# Nanobody variants against a Parabacteroides DUF3791 protein

The target was a DUF3791 domain-containing protein from Parabacteroides, possibly a single domain of the full protein. Its binding site was largely helical, mixing hydrophobic side chains with charged and polar ones.

Target sequence: MTLEEKKMEFVVFCIENVAEQLNELPENIYSRLNNLGLIDDLLFDCYEVLHTQSKQHITEDIILALKNREKGEISQ

Starting nanobody: EVKLVESGGGLVQPGGSLRLSCAASGFTSRINWNGWYRQTPGKQRDLVAEITSKGKLYYGDSVKGRFTISRDNTKNTVYLQMNSLKPEDTAVYYCARLELSPGSTEQYWGQGTQVTVSS

The predicted pose of the binder on its target:
């Protein structure tokens, strides 16, 4: 499995876990992350650090980054 | 021990410019994002500008075209150039650093610097 395929599998894993913790639809979580550039900036670019962490820590990191960018009204 | 120290705030007239600096020390080699936040009394801190580890730049809608974030890695310093300042830009500005590391979520803050835009 290529690195790109591993990263995509990781993205799906992260979206599902964030959606579960926030009690929101995975499609909504994907849209919010993607519109704020976090699929690329966080999940792809930081894959090497993130994918080795626990589910709980990954999910908390993502939620923090999401809330920071949403509060700033930052967009691609 | 990690430390962020802001400087460059002050009083300026509408239409004026200021340059904020954030000197970082004590941070090790890690994936990190640097940003500027601002806060007015009674409100939460809002992200104003951010530069990622790979150098991508992001701005809040209210400051696009007027503010520029930049970084000098040789001086371990992040800057916010603020042009065409408006009274609504009046706030305490905080330098922030988001560090991504195993086992923790860490966001570090400077002490804040006051920017006041008034006639």
């Amino acid at each position: 499995m290529t690195l790109e395929e591993k990263k995509m599998e990781f993205v799906v894993f992260c979206i599902e876990n964030v959606a579960e913790q926030l009690n929101e639809l995975p499609e909504n979580i994907y849209s919010r992350l993607n519109n704020l550039g976090l699929i690329d900036d966080l999940l792809f670019d930081c894959y090497e650090v993130l994918h080795t962490q626990s589910k709980q820590h990954i999910t908390e990191d993502i939620i923090l980054a999401l809330k920071n960018r949403e509060k700033g009204e930052i967009s691609q | 021990e990690v430390k962020l120290v802001e400087s460059g705030g002050g009083l300026v007239q509408p239409g004026g410019s200021l340059r904020l600096s954030c000197a970082a020390s004590g941070f090790t080699s890690r994936i990190n994002w640097n940003g500027w936040y601002r806060q007015t009394p009674g409100k939460q801190r809002d992200l104003v500008a951010e530069i990622t580890s790979k150098g991508k730049l992001y701005y809040g809608d209210s400051v696009k075209g007027r503010f520029t974030i930049s970084r000098d890695n040789t001086k371990n310093t992040v800057y916010l150039q603020m042009n065409s300042l408006k009274p609504e830009d009046t706030a305490v500005y905080y330098c922030a650093r988001l560090e991504l590391s195993p086992g923790s979520t860490e966001q570090y803050w400077g002490q804040g610097t006051q920017v006041t835009v008034s006639s």

Numbering ran sequentially along each chain and followed no antibody scheme. All structures and effects on binding were computed, not measured. Each variant was built from the best design so far, the incumbent, and all mutations were in the binder.

## E50Y

Against the target, E50Y made for a worse predicted binder. In CDR2, E50 had formed a salt bridge with target R69, and the variant had no reliable bound pose. Tyrosine removed the complementary charge and added bulk, either of which could have contributed. The starting design remained the incumbent.

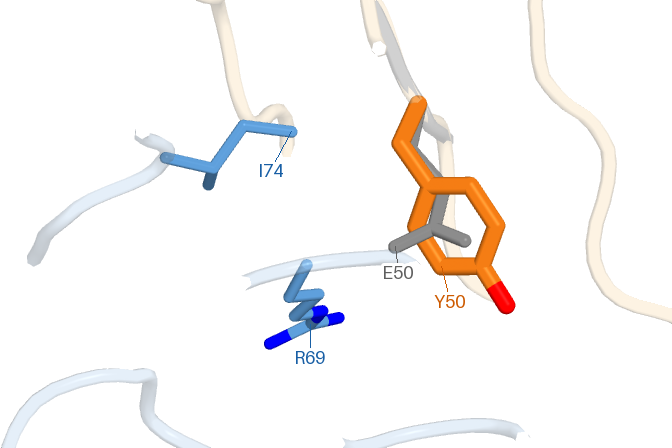
E50Y is overlaid on the earlier pose near target R69 and I74, with the old side chain gray, the new one orange and target residues blue. These views use one predicted model apiece and draw its polar contacts as dashes; some don't hold up in repeat predictions, and the text doesn't count them.

## N32Y and T105P

The N32Y/T105P variant was predicted to bind far more strongly and became the incumbent. In CDR3, T105 had hydrogen-bonded to target D61 and rested against it; proline kept only the packing. CDR1 position 32 had no stable target contact before or after.

Elsewhere, binder T52 gained contact with target D41, while binder Q44 and Y58 lost hydrogen bonds and binder L47 left target I74. These contacts did not explain so large a gain. Proline may have stiffened CDR3 in a useful shape, but neither mutation was tested alone.

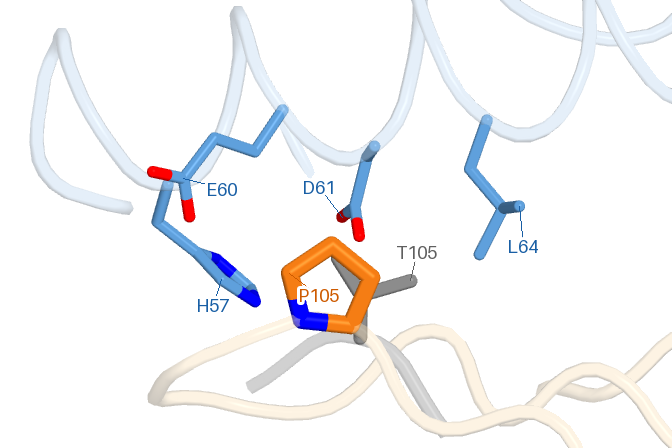
T105P is shown with target H57, E60, D61 and L64.

## S104G

The binder bearing S104G fell far below the incumbent in the predictions. S104, in CDR3, had only grazed target H57, yet the variant could not be placed with confidence. So faint a contact hardly accounted for the loss; glycine's backbone freedom may have loosened the loop.

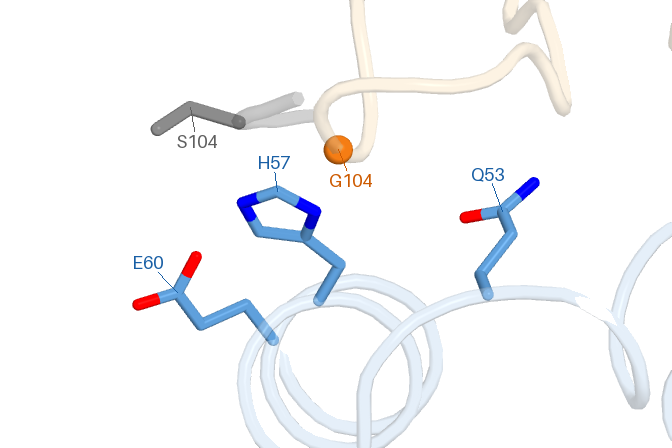
S104G is shown with target Q53, H57 and E60.

## E50Q and T52Y

Together, E50Q and T52Y made for a far worse predicted binder. In CDR2, E50 had paired with target R69 and T52 had lain against target D41. No dependable pose remained. Glutamine preserved glutamate's approximate size without its charge, while tyrosine could have crowded the interface. Their effects could not be separated.

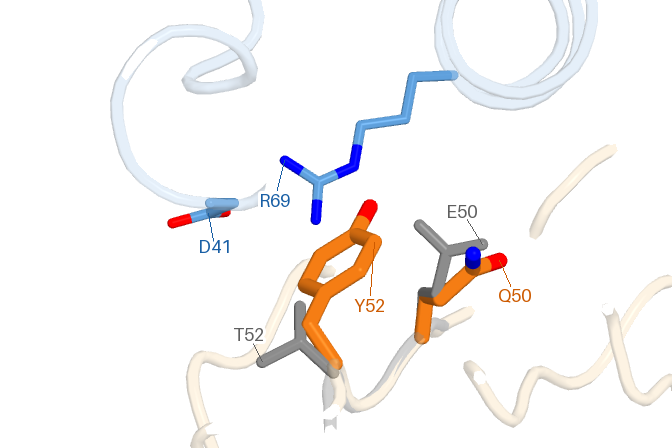
E50Q and T52Y are overlaid on the earlier pose near target D41 and R69.

## L100D and P102Y

The L100D/P102Y variant was modelled as much the weaker binder. In CDR3, L100 had packed against target L42 and C46, and P102 had brushed target Q53. The variant found no convincing placement. Burying a carboxylate beside nonpolar side chains was plausibly costly, and losing proline may also have relaxed the loop.

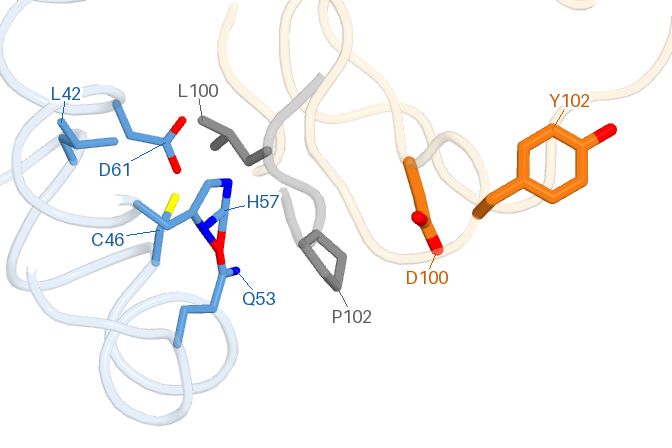
L100D and P102Y are overlaid on the earlier pose near target L42, C46 and Q53.

## E50Q and G103N

The binder bearing E50Q and G103N was predicted to underperform the incumbent badly. Previously, E50 had bridged to target R69, and the backbone of CDR3 residue G103 had hydrogen-bonded to target H57. The new pose was uncertain. Lost charge was again a suspect, although the loop may also have needed glycine's small size.

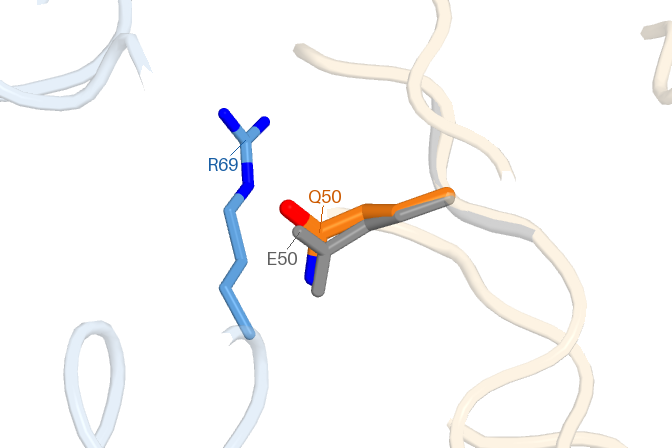
E50Q is overlaid on the earlier pose beside target R69.

## L100N and S101L

L100N with S101L made for a far worse binder in the computation. These CDR3 mutations put a polar amide where leucine had met target L42 and C46, and a larger hydrophobe where serine had lightly touched target Q53. No trustworthy pose emerged, perhaps because one or both side chains mismatched their surroundings.

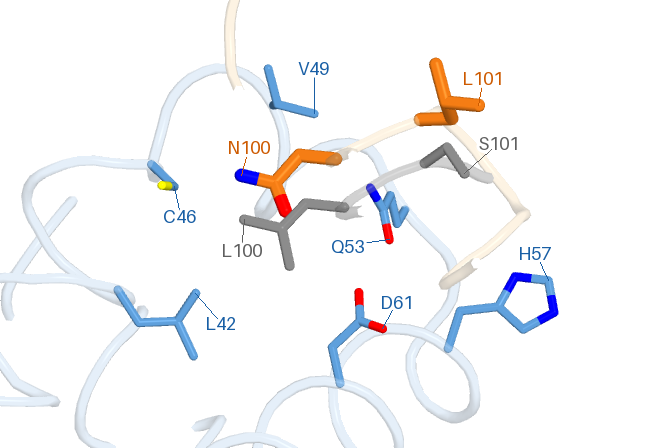
L100N and S101L are shown with target L42, C46, V49 and Q53.

## Y58F

The Y58F variant was the stronger predicted binder and became the incumbent. This CDR2 ring lay against target L36 and R69 with or without its hydroxyl. In the binder framework, L47 gained packing and a backbone hydrogen bond with target K71, and binder D61 gained a backbone hydrogen bond with target G72. Binder W33 and L100 left target C46, and binder T52 left target D41.

Y58 had already lost its hydrogen bond to target D41, so removing the hydroxyl may have avoided burying an unpartnered polar group.

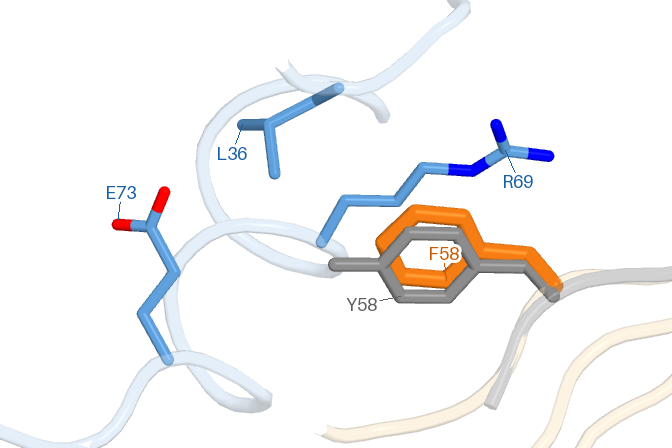
Y58F is shown with target L36, R69 and E73.

## W33R

The binder bearing W33R trailed the incumbent by a wide predicted margin. In CDR1, W33 had covered target L38, D41 and L42; with arginine, the binder had no reliable placement. The nearby acid apparently could not compensate for replacing an aromatic face with a charge beside two leucines.

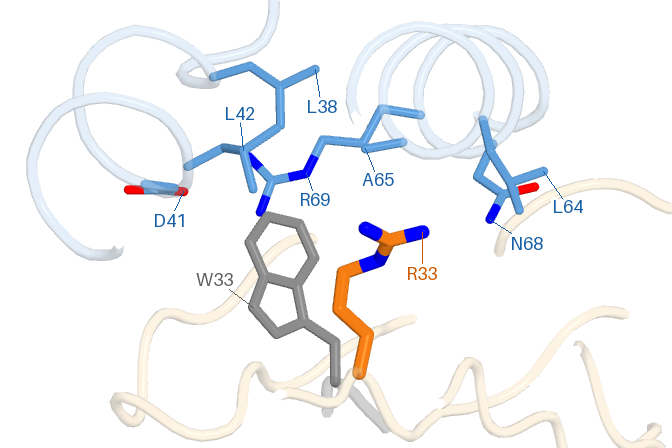
W33R is overlaid on the earlier pose near target L38, D41, L42 and R69.

## F58Y and L100F

F58Y with L100F made for a worse predicted binder. The restored CDR2 tyrosine kept contact with target R69 but not L36. In CDR3, L100 had rested on target D61, whereas F100 reached target L42, C46, V49 and L50 and made a backbone hydrogen bond to target Q53.

Despite that broader packing, the framework's backbone bonds to target K71 and G72 disappeared. Reversing Y58F could have explained the decline, leaving the effect of L100F unresolved.

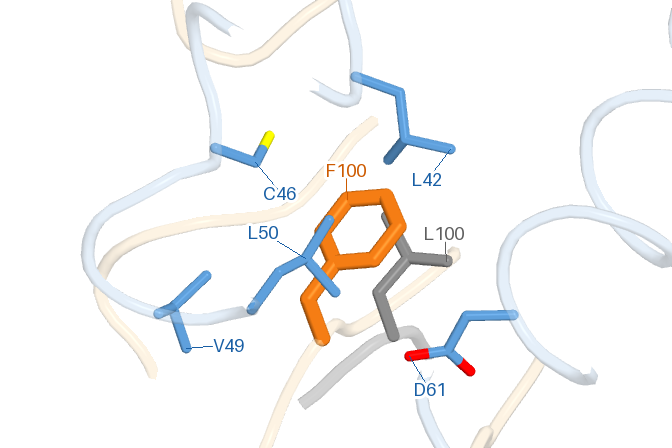
L100F is shown with target L42, C46, V49, L50 and D61.

## W33F and L57T

The W33F/L57T variant was computed to bind more strongly, and both mutations were carried forward. The smaller CDR1 ring retained target L38 and L42 while giving up target D41. CDR2 position 57 made no persistent contact in either form.

Binder I31 gained packing against target C46 and L50, and binder S104 gained a hydrogen bond to target E60. Phenylalanine may have let CDR1 settle closer, though an indirect contribution from L57T remained possible.

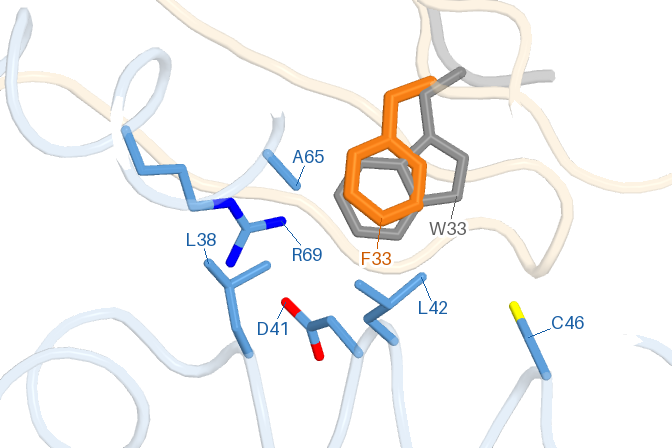
W33F is shown with target L38, D41, L42 and C46.

## P105K

The binder bearing P105K performed far below the incumbent in the model. P105 had nestled against target E60, D61 and L64, and lysine yielded no credible pose despite the neighboring acids. Compact packing or restraint of CDR3 probably mattered more here than opposite charge.

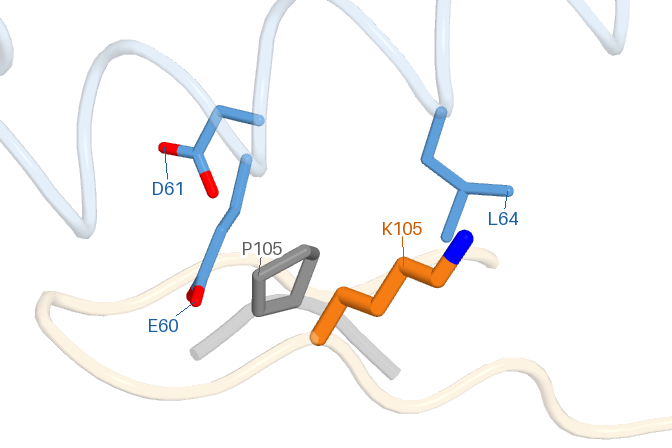
P105K is overlaid on the earlier pose near target E60, D61 and L64.

## G103L and Q107L

G103L with Q107L made for a much poorer predicted binder. In CDR3, G103 had skimmed target Q53, H57 and D61, while Q107 had hydrogen-bonded to target N68. The variant's placement was uncertain. Leucine may have been too bulky at 103 and offered no side-chain hydrogen bond at 107; neither cause was isolated.

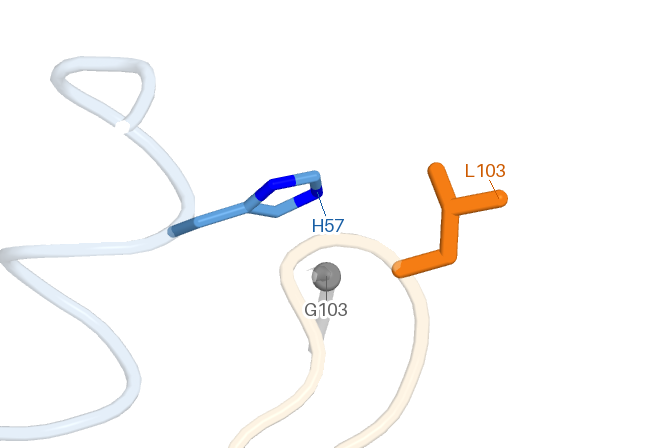
G103L is overlaid on the earlier pose beside target H57.

## L100K

The L100K variant was expected to be far weaker. Its CDR3 side chain moved from target D61 to target V49, forming no salt bridge. Binder I31 lost target C46, V49 and L50, while binder Y32 took up contact with target L42, C46 and L50. A charge near this hydrophobic patch seemed to have disturbed the seating of CDR1.

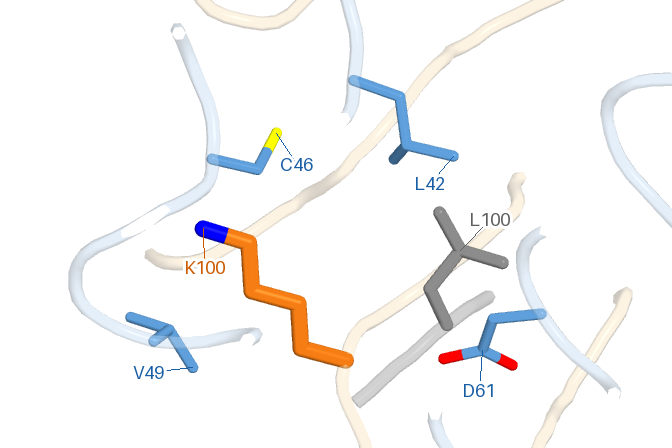
L100K is shown with target L42, C46, V49 and D61.

## I31R and L100F

The binder bearing I31R and L100F greatly underperformed the incumbent in the predictions. In CDR1, arginine kept isoleucine's contacts with target C46 and V49, lost target L50 and hydrogen-bonded to the backbone of target D45. F100 kept target D61 and added target L42, C46 and L50.

Further along CDR3, S101, S104 and P105 lost interactions with target Q53, E60 and L64, respectively. Either larger side chain might have displaced the loop.

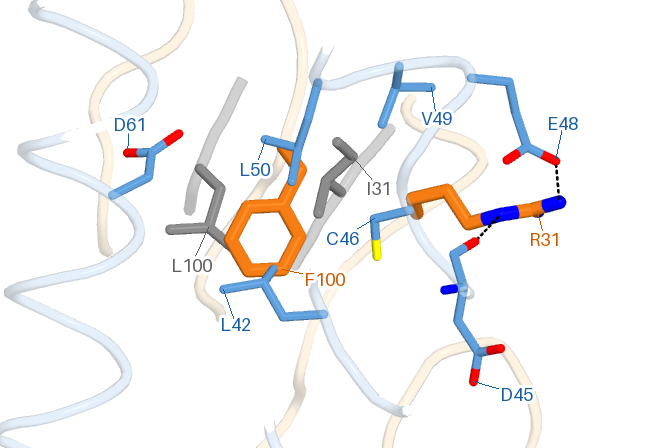
I31R and L100F are shown with target L42, D45, C46, V49, L50 and D61.

## R30K and S104K

R30K with S104K left predicted binding about unchanged, and the incumbent was retained. CDR1 position 30 lost a marginal contact with target V49. In CDR3, K104 only brushed target H57 and E60, replacing serine's hydrogen bond to the latter. That bond appeared dispensable, consistent with a backbone explanation for S104G.

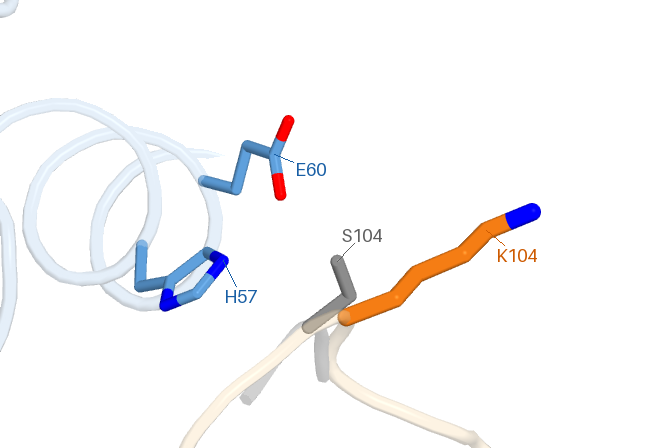
S104K is shown with target H57 and E60.

## The final design

The best design carried N32Y, W33F, L57T, Y58F and T105P. It ranked far above the start in predicted binding, with a confidently modelled interface.

Final sequence: EVKLVESGGGLVQPGGSLRLSCAASGFTSRIYFNGWYRQTPGKQRDLVAEITSKGKTFYGDSVKGRFTISRDNTKNTVYLQMNSLKPEDTAVYYCARLELSPGSPEQYWGQGTQVTVSS

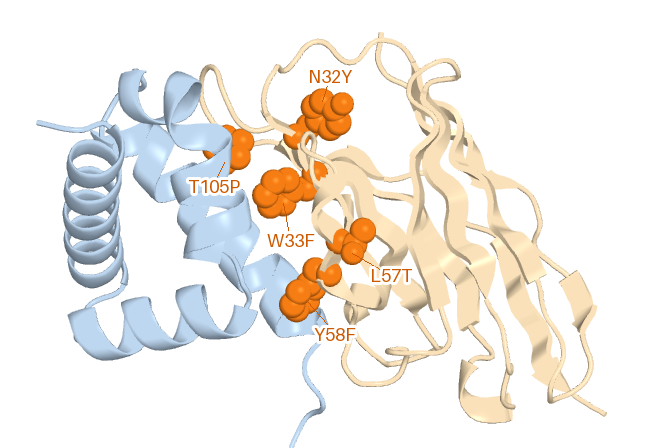
The final complex is shown with the target pale blue, the binder pale orange and side chains that differ from the start as orange spheres.

## What the predictions favored

The predictions favored moderately sized hydrophobes on the binder: I31 against target C46, V49 and L50, F33 against target L38 and L42, and F58 against target L36 and R69. In CDR3 they favored L100, G103 and P105, the last against target E60, D61 and L64. Support for I31, F33 and G103 came only from paired mutations.

The preferred polar contacts included an acid at binder position 50 facing target R69. Binder K56 paired with target D41 and D45, binder Y37 and Q107 hydrogen-bonded to target N68, and the framework backbone met target K71 and G72, although none of these was tested in isolation.

The predictions argued against positive charge at binder positions 33, 100 and 105, glycine at 104, and removing the acid at 50. Nearby target acids did not justify adding a basic side chain, and broader packing by phenylalanine at 100 never accompanied better predicted binding.